The target is arsenate reductase from a Euryarchaeota archaeon.

Target sequence: MIIYHFNRCSKSRNALNVLLNNNIEHTVVDYQKNPLDMDVIADLINRSNHKAIDFVRMSKETTIDRDASNDTIIDYLSNHPKFLQRPILDDGVHVIIARPLELLGGMPKLSHLFATE

Starting antibody Fv, numbered sequentially along each chain: VH: QVQLQQPGAELVKPGASVKLSCKASGYDFIVAAMHWVKQRPGRGLEWIGRIIPVSGNTKYNEKFKSKATLTVDKPSSTAYMQLSSLTSEDSAVYYCARKDYGRPSGFDYWGQGTTLTVSS VL: QAVVTQESALTTSPGETVTLTCRSSTGAITTSNYANWVQEKPDHLFTGLIGGTSKRLPGVPARFSGSLIGDKAALTITGAQTEDEAIYFCALSRSSRWVFGGGTKLTVL

Here is the predicted structure of the unmutated complex.
Amino acid sequence: MIIYHFNRCSKSRNALNVLLNNNIEHTVVDYQKNPLDMDVIADLINRSNHKAIDFVRMSKETTIDRDASNDTIIDYLSNHPKFLQRPILDDGVHVIIARPLELLGGMPKLSHLFATE
Amino acid sequence: QVQLQQPGAELVKPGASVKLSCKASGYDFIVAAMHWVKQRPGRGLEWIGRIIPVSGNTKYNEKFKSKATLTVDKPSSTAYMQLSSLTSEDSAVYYCARKDYGRPSGFDYWGQGTTLTVSS
Amino acid sequence: QAVVTQESALTTSPGETVTLTCRSSTGAITTSNYANWVQEKPDHLFTGLIGGTSKRLPGVPARFSGSLIGDKAALTITGAQTEDEAIYFCALSRSSRWVFGGGTKLTVL
């Protein structure tokens, strides 16, 4: 399992801790130091149930419209790695932005930890 | 340093298949797609396709869709291209190439190429 | 589908400025085509020069620049050197599929 991580983000640390505490084999990608190419970003978006815009960490500094096309969003994120939403978990099939953390229940290896009801 | 290492030469018979390798080092293999390119003398370069290491998802030039199969082995950071039903038209130099991560998207590192000779 | 056309050959002299061009059969080249320039030297030594139309890749000398000129992508070498004698390929992207041009043989005499 891969986690695209930023250590100063509490939600990113919380997702990483779920992996650590449950002995889930994983690779941590510091996406700001090792930026993703456009093809990889597109592949993450396409394998997720999230909208492409959900992959953008919106702030007062972002210059992208919420109704931007997928291609515009992918180009933007490749140019501005700091605006990639985190954490992102990827098991090679499923891609989940763990906001809220309970979305990790969509990962087969983690579904038992986030069972409803 | 980023390096893409390929075998120098392969000699195969017509009708056979071959699996060409490209071992990546000096960067995080999963953050960038791996591309494959064919070169024949006097014919320039032909883009064959690319593969996303994490998912194994591929895109191909339609010309090569039934000829080439791209795969990866993530633990060894190695990309592979299998060429099937070889003919003399497949005799060429085959490169793997990476695009630079972040901005801009450019083919910054290339393997030294594998010279494939298909001969009776 | 798309054909990417380059000059077959150009000749320049040391210290001169030379511009190589790249044209697409499908229309004007834009920044959305992410034009690339790649140098091939003897024994299949490939080096990326320019990506995303105009950005020099790491370690590329400042004499190399990329741009759009009219409907074409362009590679300009300002103050050509004898070591710049090589074949130069452009590549254009559409929807993550790439097409290379036929290459321009640059001779520096």

All structures and mutation effects described here are computed predictions, not measurements.

The first variant is heavy V31T+R50S. In the starting design, heavy Val31 in CDR-H1 rests on target Leu36 and shares a backbone hydrogen bond with Asp37, while heavy Arg50 in CDR-H2 forms a salt bridge with target Asp39. The variant ranks far worse, so the start remains the current lead. No reliable pose emerges. Serine cannot replace arginine's charge or reach, and threonine makes a hydrophobic contact more polar; either could contribute.

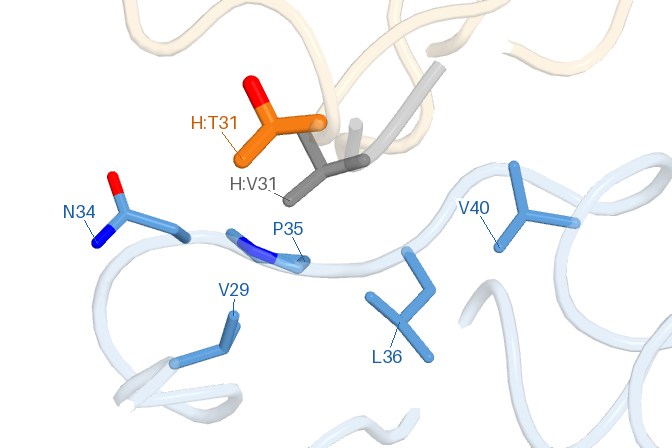
Heavy V31T overlaid on the starting pose near target Leu36 and Val40, with the old side chain gray, the new one orange and target residues blue. Throughout, dashed lines are the polar contacts of just the one model drawn; only those that persist from model to model count as bonds in the text.

Heavy I52E + light Y34W changes both chains. Heavy Ile52 lies against target Asp39, Val40 and Asp43, on a helix, and light Tyr34 in CDR-L1 touches target Met38 and hydrogen-bonds to Asp75. Predicted binding is far weaker, and the model cannot place the antibody with confidence. A glutamate between two aspartates is probably repelled, and tryptophan lacks the hydroxyl that tyrosine offers.

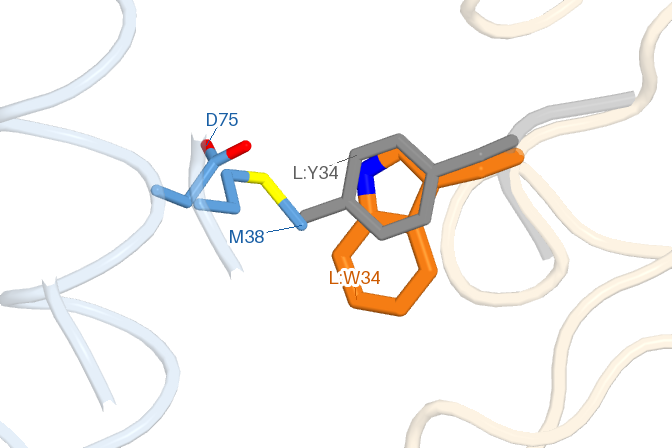
Light Y34W overlaid on the starting pose beside target Met38 and Asp75.

In heavy I30M + light Y34G, the residues replaced are heavy Ile30, which covers target strand residues Ile2 and Val29, and again the tyrosine facing Met38 and Asp75. This variant ranks worse. Heavy Met30 only grazes target Ile2 and Val40, and light Gly34 makes no lasting contact. Heavy Arg103 picks up target Asp75, but apparently does not compensate for the two loosened contacts.

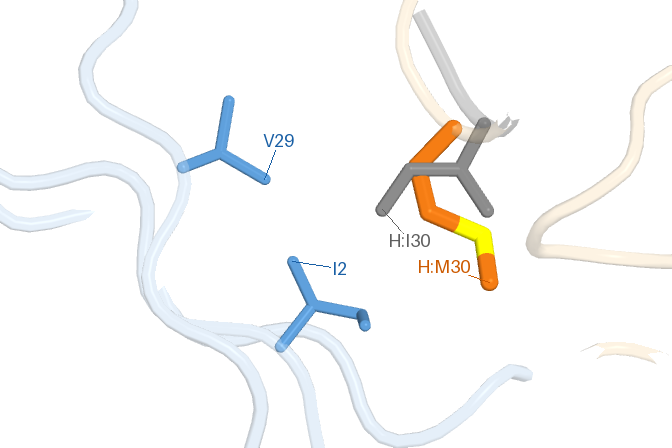
Heavy I30M with target Ile2 and Val29.

Heavy N57S+Y101F+G102T alters CDR-H2 and CDR-H3. Heavy Asn57 hydrogen-bonds to target Asp43, heavy Tyr101 lies on target Pro35, and heavy Gly102 brushes Pro35 and Ser78. The result ranks far below the current lead. Ser57 keeps its hydrogen bond, but the pose shifts: Phe101 meets target Val40 and the Asp37 backbone, Thr102 meets target Asn34, and heavy Val31 loses Leu36 and Asp37. With contacts both gained and lost, the cause is unclear.

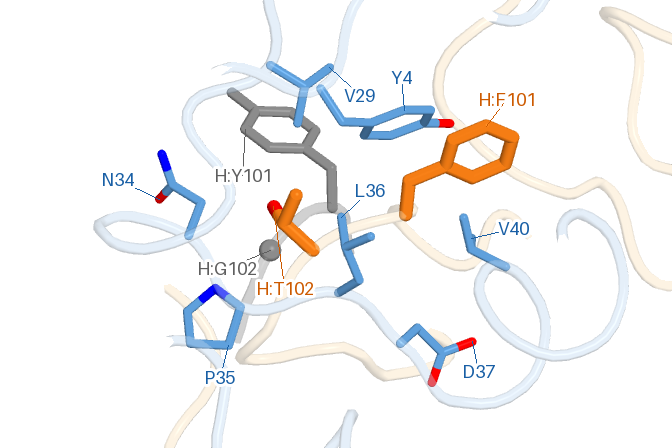
Heavy Y101F+G102T near target Asn34, Asp37 and Val40, with the old binder overlaid on the new pose.

Next comes heavy V54L+G102T + light S95Y. Heavy Val54 in CDR-H2 touches target Ile2, Gly102 is only lightly engaged, and light Ser95 in CDR-L3 has no regular partner. Predicted binding again falls a long way. In a shifted pose, Leu54 adds target Asp90, Asp91 and Gly92, Thr102 makes a backbone hydrogen bond with target Asn34, and Tyr95 skims target Met38. These gains do not explain the drop, though a branched threonine may distort CDR-H3.

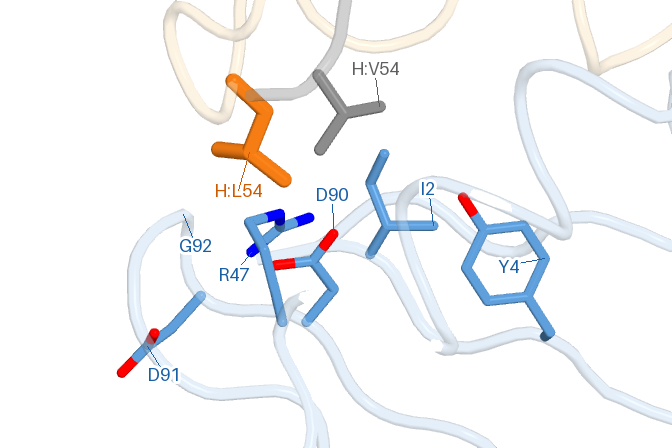
Heavy V54L among target Ile2, Asp90, Asp91 and Gly92.

Heavy A32F+A33N replaces two CDR-H1 alanines. Ala32 has slight contact with target Asp37 and Val40, while Ala33 makes a backbone hydrogen bond with Asp37 and sits against Asp39. The pair ranks far worse and yields no dependable pose. A ring at position 32 may crowd the loop, or asparagine may suit position 33 poorly.

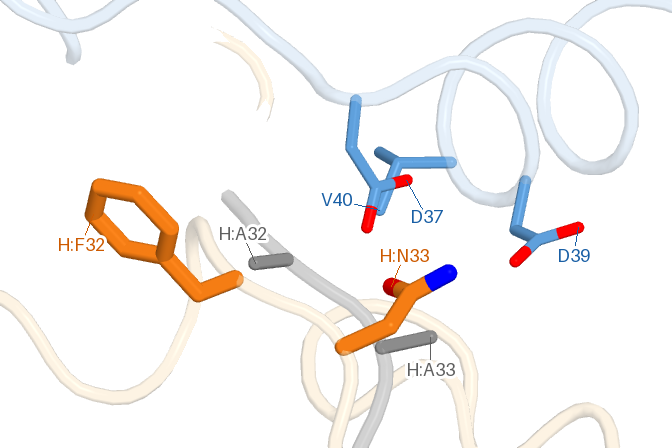
Heavy A32F+A33N overlaid on the starting pose near target Asp37, Asp39 and Val40.

Heavy A33F+G102T + light S95Y takes the same Ala33, next to target Asp37 and Asp39, along with the marginal Gly102 and the unengaged Ser95. Predicted binding is much weaker. The antibody shifts, leaving Phe33 on target Val40 alone, Thr102 just reaching target Val29 and Asn34, and Tyr95 free. This too fits the idea that CDR-H3 accommodates Thr102 badly, although that mutation is not isolated.

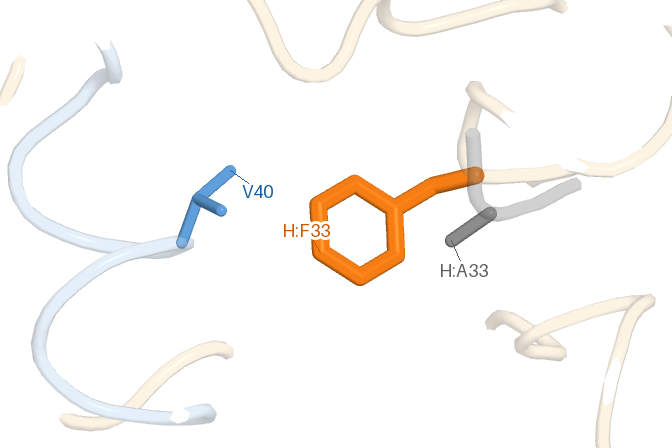
Heavy A33F beside target Val40, with the old binder overlaid on the new pose.

In heavy S55W+D100M, the old Ser55 hydrogen-bonds to target Asp43 and lies against Arg47, and the old Asp100 is at the edge of target Asp37. The variant falls far down the ranking, with no trustworthy pose. Tryptophan probably overfills a spot where a small hydroxyl fits against the helix, but the methionine may also matter.

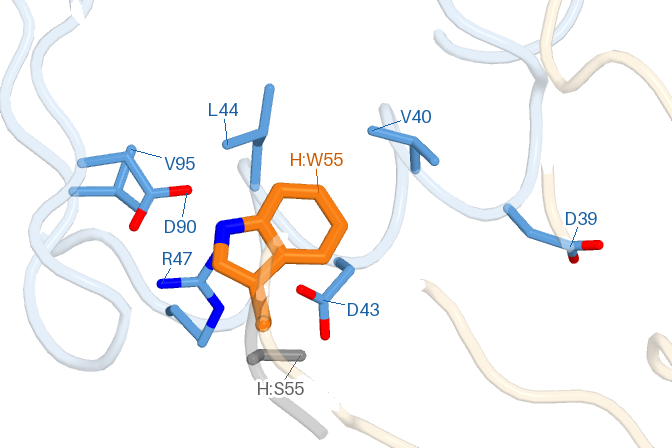
Heavy S55W overlaid on the starting pose near target Asp43 and Arg47.

Heavy D100G+Y101N + light Y34R replaces the aspartate near target Asp37, the tyrosine on Pro35 and the light-chain tyrosine at Met38 and Asp75. It ranks far worse. The new contacts look reasonable: Arg34 forms salt bridges with target Asp71 and Asp75, and Asn101 hydrogen-bonds to the target Pro35 backbone. However, heavy Ile30 leaves target Ile2 and Val29, so the polar gains may come at the expense of hydrophobic burial.

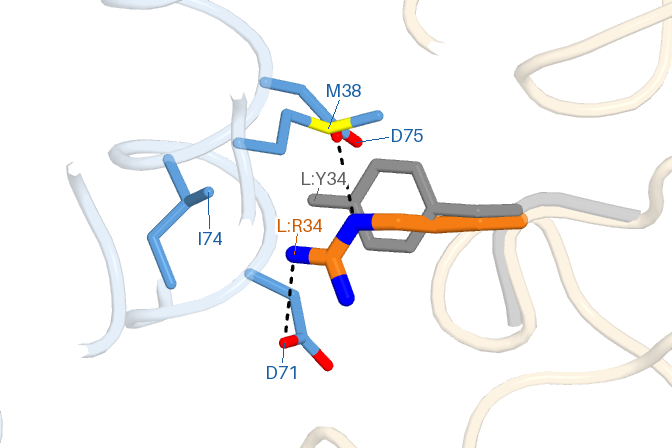
Light Y34R with target Met38, Asp71 and Asp75, with the old binder overlaid on the new pose.

Heavy A33F+V54L + light S95Y recombines earlier mutations, at the alanine by target Asp37 and Asp39, the valine on Ile2 and the serine with no partner. This variant ranks better and becomes the current lead, carrying all three forward. Phe33 spans target Asp37, Asp39 and Val40, Leu54 reaches from target Ile2 to Asp90, Asp91 and Gly92, and Tyr95 stays clear. The pose shifts, with heavy Val31 trading Leu36 and Asp37 for target Ile2, and heavy Asp28 engaging target Thr27. The two larger heavy-chain side chains plausibly fill this arrangement together. Each appeared earlier with G102T in place of the other, so either the threonine hurts or the pair depend on each other.

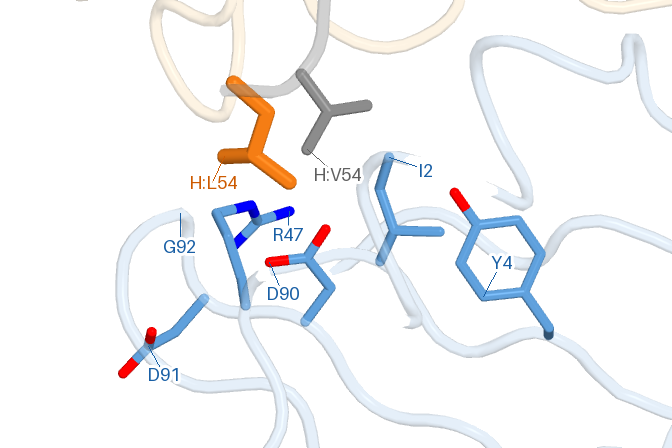
Heavy V54L with target Ile2, Tyr4 and Asp90 to Gly92.

Heavy D28N+I30P+Y101V is built on this new lead. Here Asp28 hydrogen-bonds to target Thr27, Ile30 touches target Ile2, and Tyr101 lies on target Val40 with its backbone bonded to that of Asp37. Predicted binding is far weaker and the pose is uncertain. Proline may bend CDR-H1 away from the target strands, and the lost charge at position 28 could add to the cost.

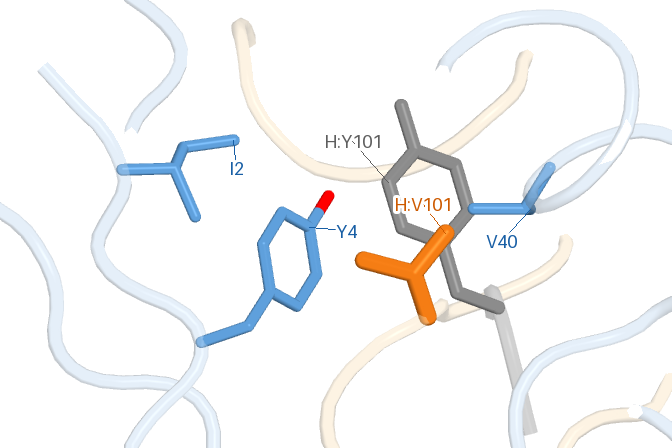
Heavy Y101V near target Ile2, Tyr4 and Val40.

Heavy D28T+F33Y+K59R changes the partner of target Thr27, the ring over Asp37, Asp39 and Val40, and a CDR-H2 lysine that forms a salt bridge with Asp39. The ranking drops sharply. Tyr33 hydrogen-bonds to target Asp43 in a shifted pose, and Thr28 hardly reaches Thr27. Arg59 makes no stable contact and heavy Arg50 also lets go, so the likely cost is that target Asp39 loses both salt bridges.

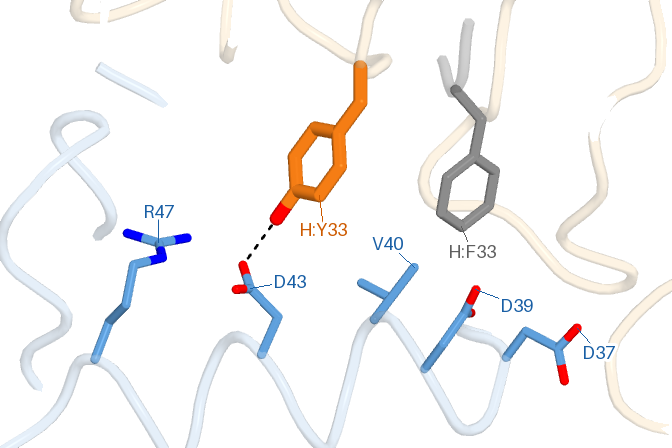
Heavy F33Y near target Asp39, Val40 and Asp43.

In heavy V31F+S55T+Y101F, the outgoing Val31 touches target Ile2 and Thr27, Ser55 contacts Asp43 and Arg47, and Tyr101 contacts Asp37 and Val40. This combination ranks far worse than the current lead. Phe31 moves to target Val29 and Asn34, Thr55 loses the Asp43 hydrogen bond, and Phe101 keeps its neighbors without the backbone bond. Heavy Asp28 and Ile30 also disengage, suggesting that the added bulk displaces CDR-H1.

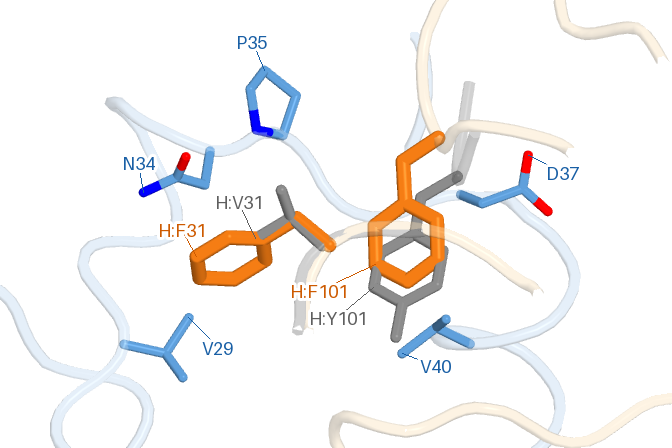
Heavy V31F+Y101F near target Val29, Asn34, Asp37 and Val40, with the old binder overlaid on the new pose.

Heavy Y101W+P104D stays within CDR-H3, where Tyr101 contacts target Asp37 and Val40 and Pro104 has no consistent contact. Predicted binding is stronger, and both mutations enter the current lead. Trp101 keeps the backbone bond and Val40 while reaching target Ile2 and Tyr4. Its larger ring probably buries more of this hydrophobic patch. Asp104 stays off the target, but could contribute through loop shape.

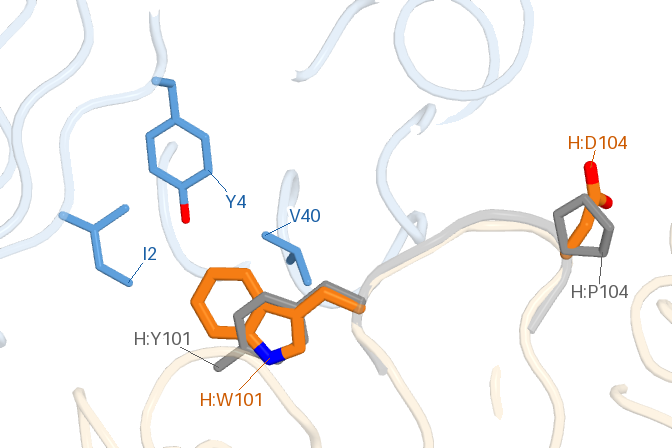
Heavy Y101W+P104D with target Ile2, Tyr4 and Val40.

Heavy F33V+W101V+G102N replaces the ring over target Asp37, Asp39 and Val40, the ring on Ile2, Tyr4 and Val40, and the glycine that grazes Pro35 and Asp37. The ranking is about unchanged, and the current lead is kept. Val33 loses contact, but Val101 holds the Asp37 backbone bond and touches target Leu36 and Val40. Asn102 hydrogen-bonds to target Asn34, and heavy Arg103 to target Asn79. These additions may offset the lost rings, and position 102 evidently can accept a side chain.

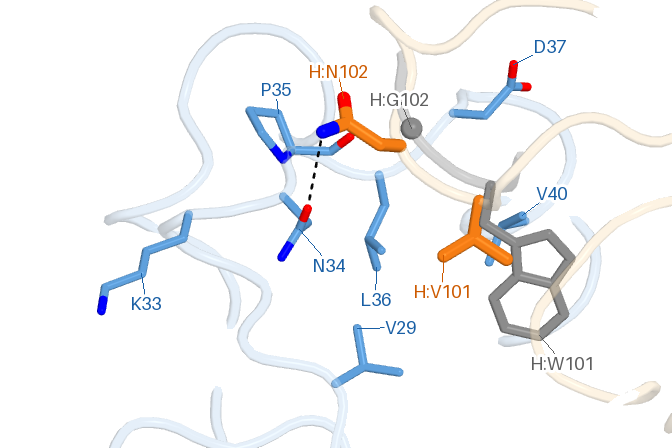
Heavy W101V+G102N near target Asn34, Leu36, Asp37 and Val40.

Heavy D28E+I30N+R103D alters the residues on target Thr27 and Ile2, plus an arginine that hydrogen-bonds to the backbones of target Pro35 and Ser78. Predicted binding weakens greatly, and no clear pose is found. Asparagine is likely a poor partner for Ile2, and the charge reversal brings an acid near target Asp37.

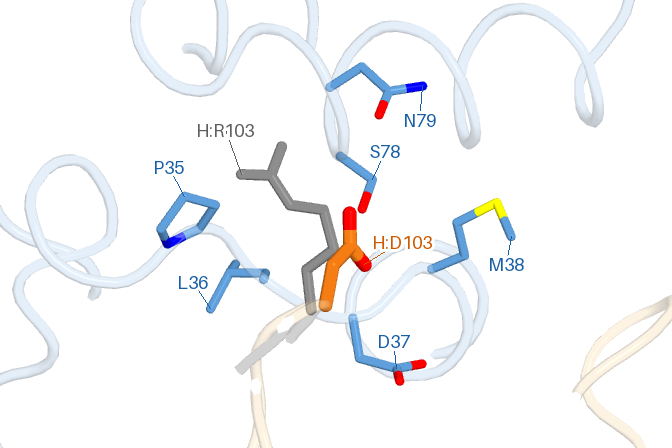
Heavy R103D overlaid on the current lead's pose near target Pro35, Asp37 and Ser78.

Heavy D28T + light S96P replaces two hydrogen-bonding residues, one paired with target Thr27 and the other, in CDR-L3, with target Asp39. The variant ranks worse. Both new residues only brush those partners, and heavy Ile30 and Val31 slip off target Ile2. The two missing hydrogen bonds probably helped hold the antibody in position.

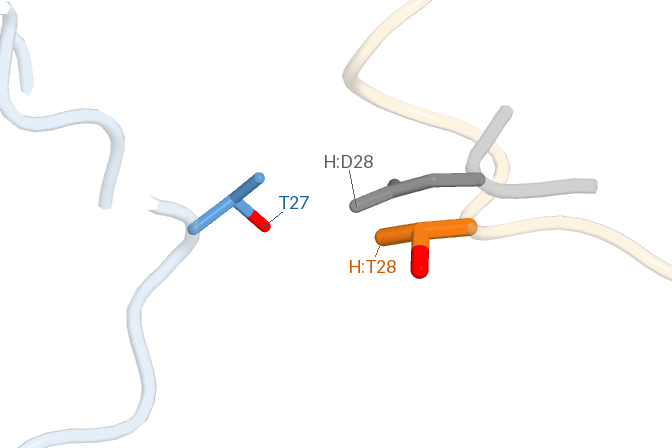
Heavy D28T beside target Thr27.

The best design overall carries heavy A33F+V54L+Y101W+P104D + light S95Y. It ranks far better than the start, and its interface is predicted with confidence.

Final sequence: VH: QVQLQQPGAELVKPGASVKLSCKASGYDFIVAFMHWVKQRPGRGLEWIGRIIPLSGNTKYNEKFKSKATLTVDKPSSTAYMQLSSLTSEDSAVYYCARKDWGRDSGFDYWGQGTTLTVSS VL: QAVVTQESALTTSPGETVTLTCRSSTGAITTSNYANWVQEKPDHLFTGLIGGTSKRLPGVPARFSGSLIGDKAALTITGAQTEDEAIYFCALSRYSRWVFGGGTKLTVL

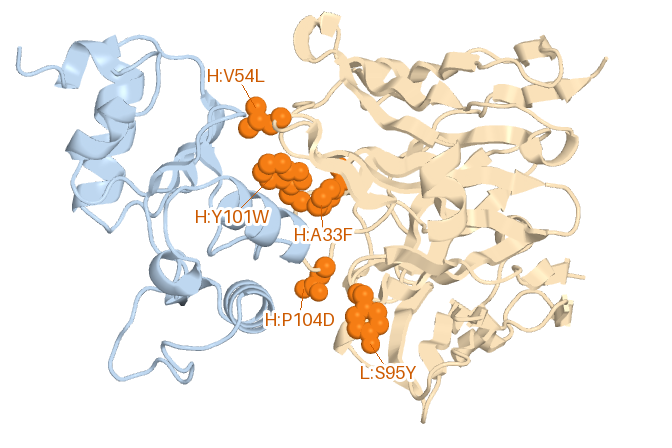
The final complex, with the target pale blue, the binder pale orange and side chains that differ from the start shown as orange spheres.

Against this target, the predictions favor hydrophobic cover for Ile2, Tyr4 and Val40, supplied by heavy Ile30, Val31, Phe33, Leu54 and Trp101. Smaller side chains at heavy 33 and 101 rank about as well when accompanied by Asn102, with the backbone bond from position 101 to target Asp37 intact.

The acidic surface alongside favors positive charges and hydrogen-bond donors. Heavy Arg50, heavy Lys59 and light Ser96 meet target Asp39, heavy Lys99 pairs with target Asp37, and the small heavy Ser55 bonds to target Asp43. At the edges, heavy Asp28 holds target Thr27 and heavy Arg103 holds the Pro35 and Ser78 backbones.

The predictions disfavor variants with acids at heavy 52 or 103, bulky rings at heavy 31, 32 or 55, threonine at heavy 102, or replacements for heavy Asp28, Ile30, Arg50 or light Tyr34. Each of these was tried only with other mutations, so the individual costs remain inferences.